Researcher: The target is a putative Fis-like DNA-binding protein from Gammaproteobacteria.

Target sequence: MDNKLVKHTHTAQPTTPPQTLRDSVHHSMTSYFKQLDGQPVTDVYQMVLAEIEAPLFETVMAYTKDNQTKASELLGLNRGTLRKKLKQYGLL

Starting minibinder: GRIEEVVREARRLFERFLREHPELVEGPGGPFTKRLMAKLLARLPLRRYERETGERFSREEIEEILRLAVEAAEEAVRESQ

Structure prediction before any mutation:
Amino acid sequence: MDNKLVKHTHTAQPTTPPQTLRDSVHHSMTSYFKQLDGQPVTDVYQMVLAEIEAPLFETVMAYTKDNQTKASELLGLNRGTLRKKLKQYGLL
Amino acid sequence: GRIEEVVREARRLFERFLREHPELVEGPGGPFTKRLMAKLLARLPLRRYERETGERFSREEIEEILRLAVEAAEEAVRESQ
């Protein structure tokens, strides 16, 4: 047995890079929770969602030429929810 | 200052993640993972600082910490190549 680099610390995880966004998020969050080691955290939901939602809203608003009614229809959100999200991400 | 202190610790946490899971920053999801993990890991020293001192970072300071943490993570990956 002539292997100097024995193993990564995780067990059944593949050694190749994740091939999908779903797997990237899943593996990243698994690593994150290991590093937490019991530390209290808040706002993880919003922190993770922001990485997807910000570019999603940016592109939809560009596609609809800032037409909030059309954007809300495309996204399946009511106008109030859309405006709240746009303000949150600095797109208003 | 306190922002630089938090970012320095955030970088150390990211470097540990990079050593333990180098495959996660490679491949098609690598750029997304670097940004996400840099931000998530930076919240830990940020929250610890607030708990230990009783102070709060403003929204603008938090955004700056996250931006600098992402930059530090990108530097760490380049240095590891």

Modeller: All structures and binding effects here are computed, not measured.

Researcher: The first trial swaps binder Glu23 to Thr and Leu24 to Val. Does that tighten or loosen the modelled complex?

Modeller: It loosens it, so the starting design remains our template. In the binder's loop, Glu23 lies against target Thr15 and Thr16, and Leu24 against target Pro18 and His27. Shorter side chains may not reach, but the variant has no reliable pose to check.

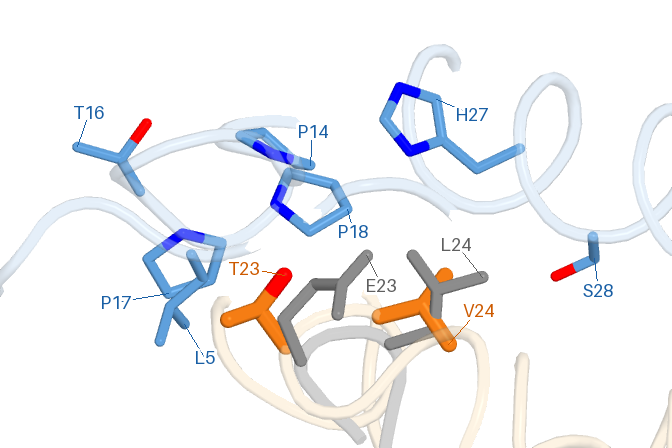
Glu23 to Thr and Leu24 to Val, old side chains gray and new orange, with target Thr16, Pro18 and His27 in blue. Dashes in these pictures mark polar contacts in a single prediction; only those that persist from model to model count as bonds in the text.

Researcher: Would it bind better or worse after Arg16 to Lys and Met37 to Gln?

Modeller: Worse, the prediction says. Binder Arg16 only grazes target Gln35, whereas Met37 rests on target Ser28 and Tyr32. Polar glutamine may suit that aromatic neighbour less, though the new pose is too uncertain to tell.

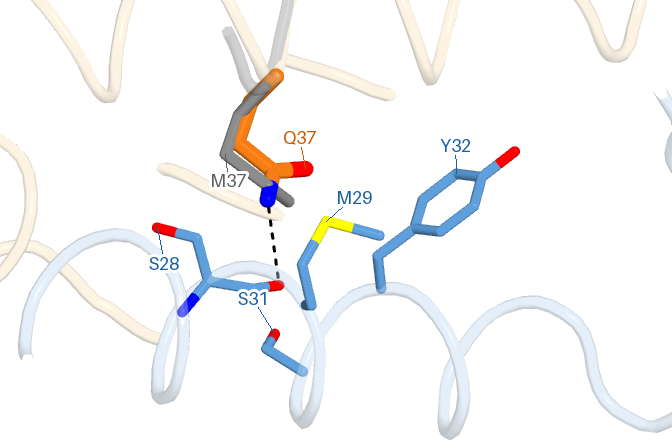
Met37 to Gln, beside target Ser28 and Tyr32.

Researcher: Do Leu41 to Trp and Arg43 to Met make a better binder?

Modeller: Yes, a far better one in the model, and it becomes the template. On the binder's second helix, Leu41 meets target Tyr32, while tryptophan's broad ring also reaches target Gln35 and Leu36. Met43 gives up arginine's salt bridge to target Asp43 but lies against that residue and target Met47. More buried nonpolar surface probably helps, though neither swap is tested alone.

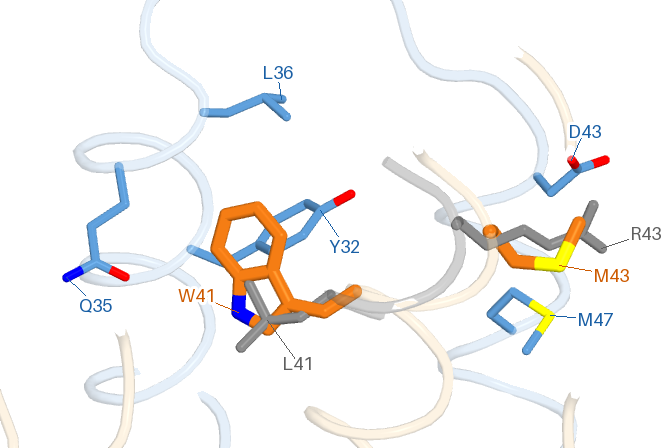
Leu41 to Trp and Arg43 to Met, with target Tyr32, Gln35, Leu36, Asp43 and Met47.

Researcher: Following Glu20 to Tyr and Arg35 to Asn, how does the binder compare with this template?

Modeller: It is predicted to bind worse. Either residue at binder position 20 only brushes target Gln35. Binder Arg35 lies along target Glu51 and forms a salt bridge, whereas asparagine offers just a hydrogen bond. Losing the charge pair may be the cost.

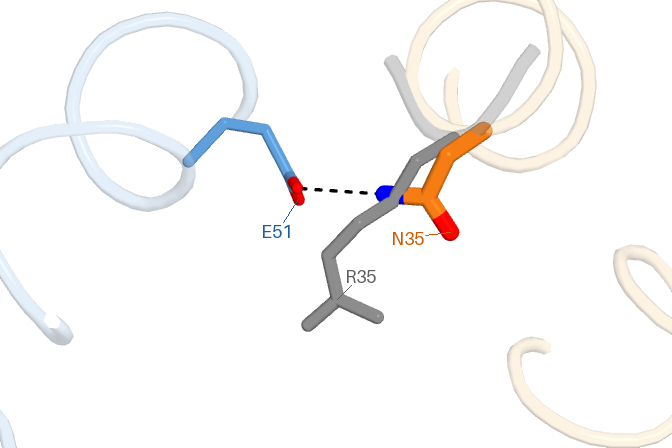
Arg35 to Asn, beside target Glu51.

Researcher: Do Glu23 to Arg and Leu24 to Phe tighten or loosen the complex?

Modeller: Neither; computed binding is about the same, and the template stays. Binder Glu23 only skims the target in this template, while arginine hydrogen-bonds to target Pro14's backbone. Phe24 keeps leucine's contact with target Ser28 but loses Pro18 and His27, so gains and losses may cancel.

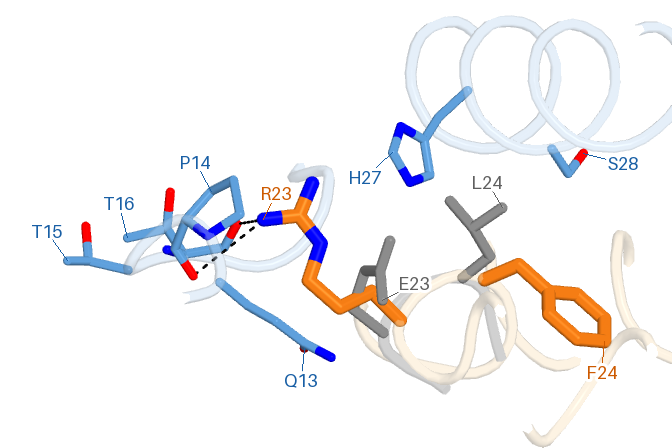
Glu23 to Arg and Leu24 to Phe near target Pro14, His27 and Ser28, with the old binder laid onto the new pose.

Researcher: Would binding be better or worse after Leu13 to Arg and Gly29 to Tyr?

Modeller: Better, by prediction, and both swaps join the template. On the binder's first helix, Leu13 has no stable partner, while arginine hydrogen-bonds to target Gln39. In the loop, Gly29 hardly reaches target Ser24, but tyrosine spreads over target Gln19, Thr20, Leu21 and Ser24. Binder Thr33 also gains a hydrogen bond to that serine. Either swap could help by engaging unused surface.

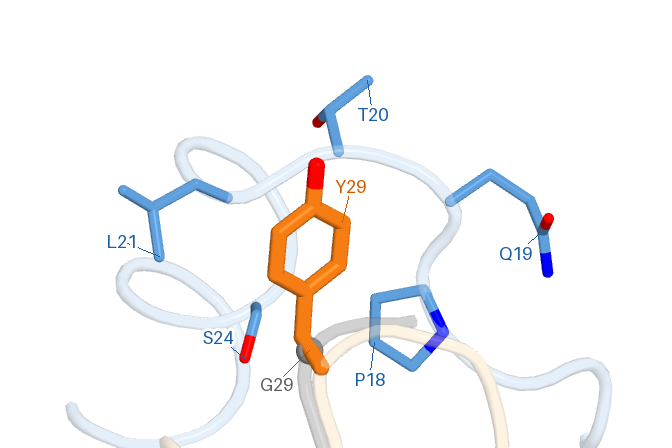
Gly29 to Tyr, with target Gln19, Thr20, Leu21 and Ser24.

Researcher: Do Thr33 to Val and Leu44 to Val improve the binder?

Modeller: No, predicted binding is similar, so neither is kept. Val33 lacks the hydroxyl that bonds to target Ser24. Binder Leu44 rests on target Leu36 and Gln39, which the shorter valine merely grazes. Those contacts seem dispensable, or new ones, such as binder Arg16 against target Gln35, compensate.

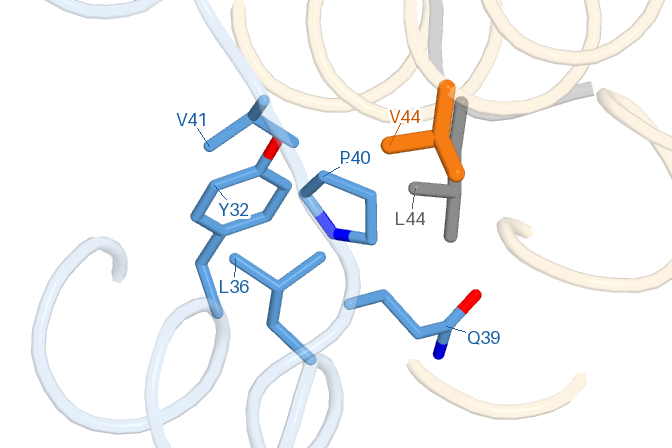
Leu44 to Val, near target Tyr32, Leu36, Gln39 and Val41.

Researcher: With Glu23 to Asp and Leu66 to Gly, how does it compare with the template?

Modeller: Its expected binding is worse. Aspartate only skims the target loop where Glu23 meets Thr15 and Thr16. On the binder's third helix, glycine loses Leu66's contact with target Met47, and its flexibility may also destabilize the helix.

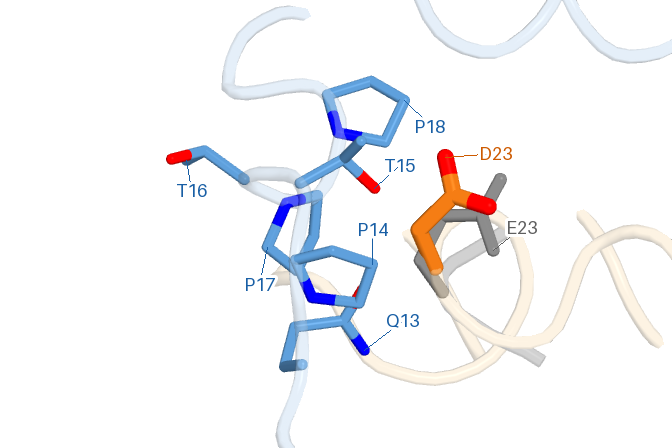
Glu23 to Asp, beside target Thr15, Thr16, Pro17 and Pro18.

Researcher: In the model, do Thr33 to Val and Ile65 to Val tighten or loosen the complex?

Modeller: Neither, so the template stands. Binder position 65 has no lasting target contact with either side chain. Val33 again loses the hydrogen bond to target Ser24, further suggesting that it is optional.

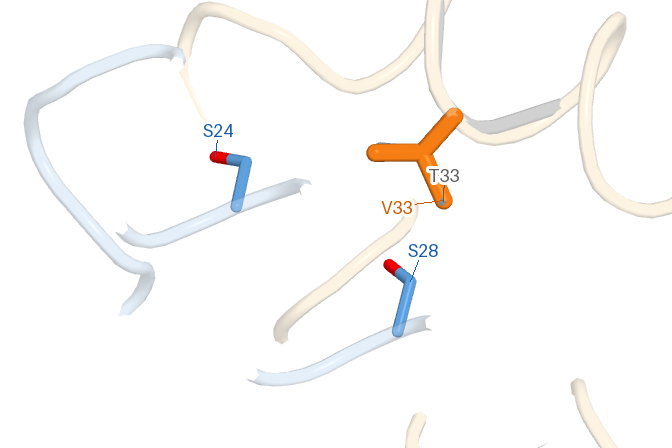
Thr33 to Val, near target Ser24 and Ser28.

Researcher: Would it bind better or worse after Leu24 to Phe and Arg47 to Gln?

Modeller: Neither; predicted binding is similar, and the template is unchanged. Here Phe24 retains target Pro18 and His27 and adds Ser28. Binder Arg47's salt bridge to target Asp43 gives way to glutamine's hydrogen bonds with target Thr42, plausibly an even exchange.

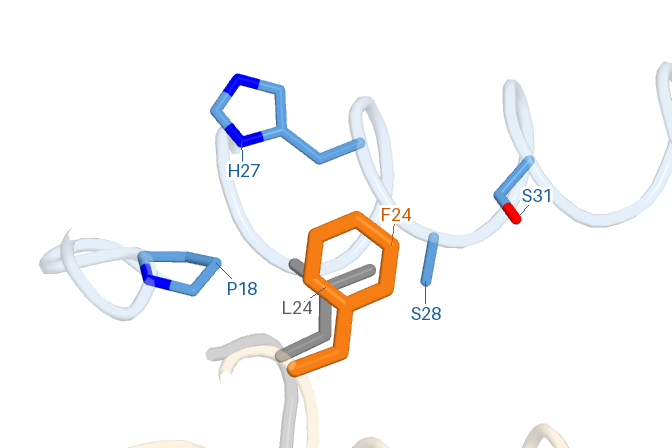
Leu24 to Phe, with target Pro18, His27 and Ser28.

Researcher: Do Glu26 to Phe and Met37 to Tyr make it a better binder?

Modeller: No, a far worse one, as modelled. Phe26 loses glutamate's contact with target Pro17. Tyr37 still lies on target Ser28 and Tyr32, adding hydrogen bonds to target Ser31 and Tyr32's backbone. The contacts don't explain so large a drop, though a rigid ring may fit less comfortably than flexible methionine.

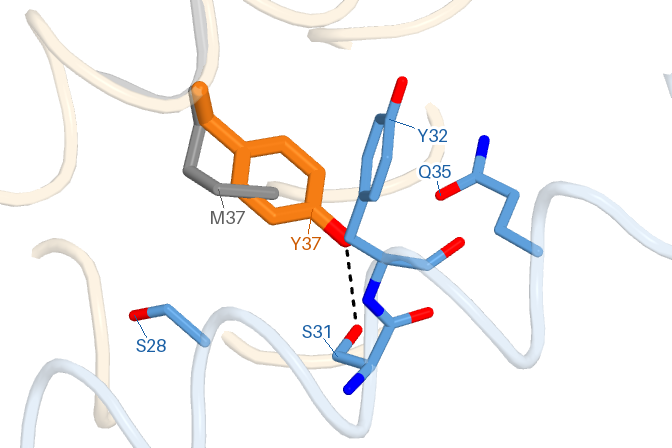
Met37 to Tyr, with target Ser28, Ser31 and Tyr32.

Researcher: Following binder Leu36 to Phe and Leu40 to Glu, how does it compare with the template?

Modeller: It is predicted to bind far worse. Binder Leu36 sits against target Val48 and Glu51; phenylalanine also reaches target Val25, Ser28 and Met29, possibly crowding them. Binder Leu40 nestles among target Met29, Tyr32 and Met47. Glutamate loses Met29 and, despite a hydrogen bond to target Val48's backbone, probably pays heavily for burying a charge.

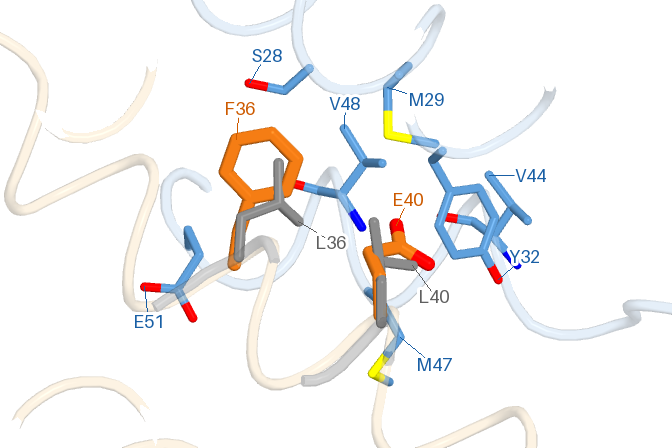
Leu36 to Phe and Leu40 to Glu, among target Met29, Tyr32, Met47 and Val48.

Researcher: Do Gly27 to Leu and Thr33 to Asn tighten or loosen the modelled complex?

Modeller: They loosen it. Local contacts say little: binder position 27 still grazes target Pro17, and position 33 still hydrogen-bonds to target Ser24. Elsewhere, binder Phe32 leaves target Ile52 and binder Met37 leaves target Tyr32. Replacing a loop glycine might shift how the following helix sits.

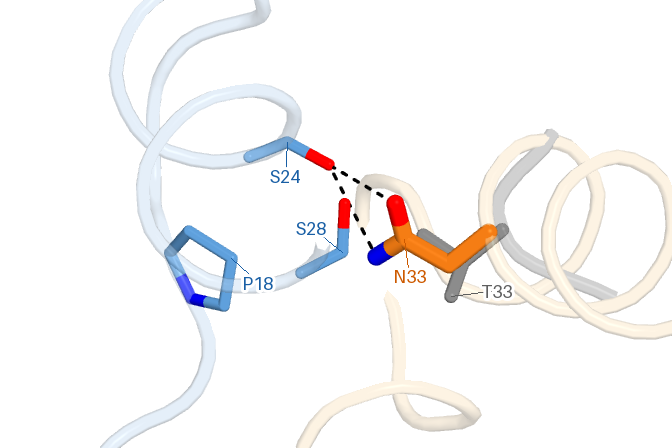
Thr33 to Asn, near target Pro18, Ser24 and Ser28.

Researcher: Would binding be better or worse after binder Leu36 to Trp and Trp41 to Tyr?

Modeller: Far worse, by prediction. Like phenylalanine, Trp36 extends to target Val25, Ser28 and Met29, again suggesting crowding. The smaller Tyr41 keeps target Tyr32 and Gln35 but loses the target's Leu36. Either swap could be responsible.

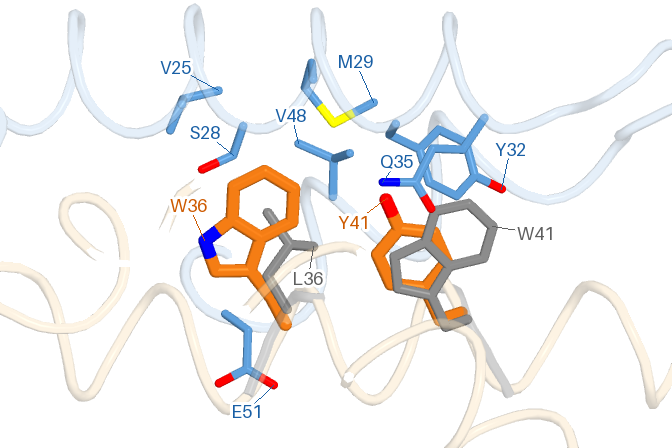
Leu36 to Trp and Trp41 to Tyr, with target Val25, Met29, Tyr32 and Gln35.

Researcher: Do Lys39 to Tyr and Met43 to Lys make a better binder?

Modeller: No, a worse one in the model. Tyr39 keeps target Met47 but loses lysine's salt bridge to target Glu51. Lys43 also keeps Met47 and pairs with target Asp43, as the original arginine does. Charge pairing thus seems more useful at binder position 39 than at 43.

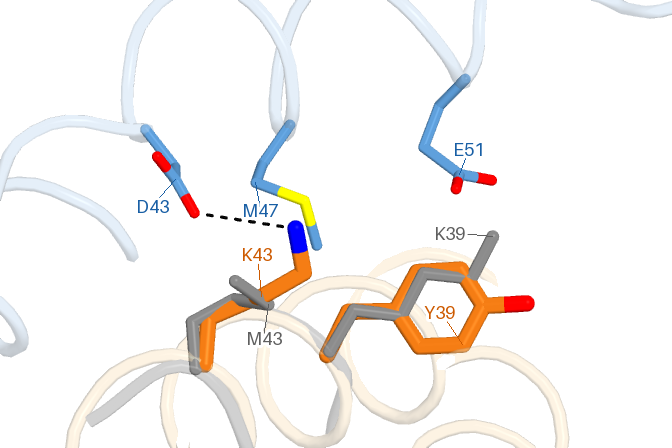
Lys39 to Tyr and Met43 to Lys, with target Asp43, Met47 and Glu51.

Researcher: After Leu24 to Tyr and Tyr29 to Lys, how does it compare with the template?

Modeller: Computed binding is far worse. Tyr24 trades target Pro18 for Ser28 and hydrogen-bonds to target His27's backbone. Lys29 keeps target Gln19, Thr20 and Leu21 but loses Ser24, and a charged chain may cover that patch less well than a ring. Binder Arg13's bond to target Gln39 also disappears.

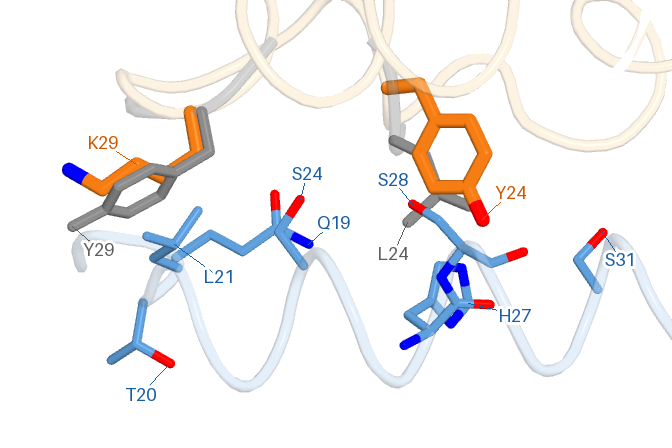
Leu24 to Tyr and Tyr29 to Lys, with target Gln19, Leu21, Ser24 and His27.

Researcher: Which design is best overall?

Modeller: The template carrying Leu13 to Arg, Gly29 to Tyr, Leu41 to Trp and Arg43 to Met. It has a confidently modelled interface and is predicted to bind far better than the start.

Final sequence: GRIEEVVREARRRFERFLREHPELVEGPYGPFTKRLMAKLWAMLPLRRYERETGERFSREEIEEILRLAVEAAEEAVRESQ

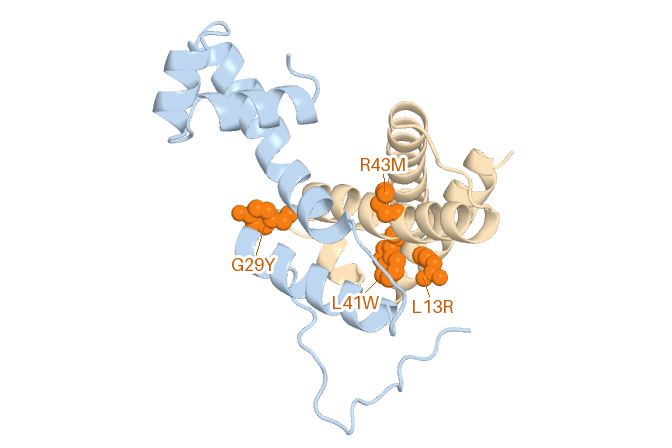
The whole final complex, target pale blue and binder pale orange, with side chains that differ from the start as orange spheres.

Researcher: What does this target want from a binder?

Modeller: The predictions favor a largely nonpolar face on the binder's second helix: Phe32 against target Leu21 and Ile52, Leu36 against target Val48, Met37 and Leu40 around target Tyr32, a broad Trp41 reaching target Leu36, and Met43 on target Met47. They also favor positive charges at binder positions 35 and 39 facing target Glu51, an aromatic ring at 29, and arginine at 13 reaching target Gln39. Binder positions 24, 33, 44 and 47 tolerate some substitution.

Because the swaps come in pairs, individual blame is inferred. Still, the predictions argue against aromatic bulk at binder position 36, glutamine or tyrosine at 37, a charge at 29 or 40, and glycine at 66. Extra contacts and hydrogen bonds appear unable to rescue a side chain of the wrong size or polarity.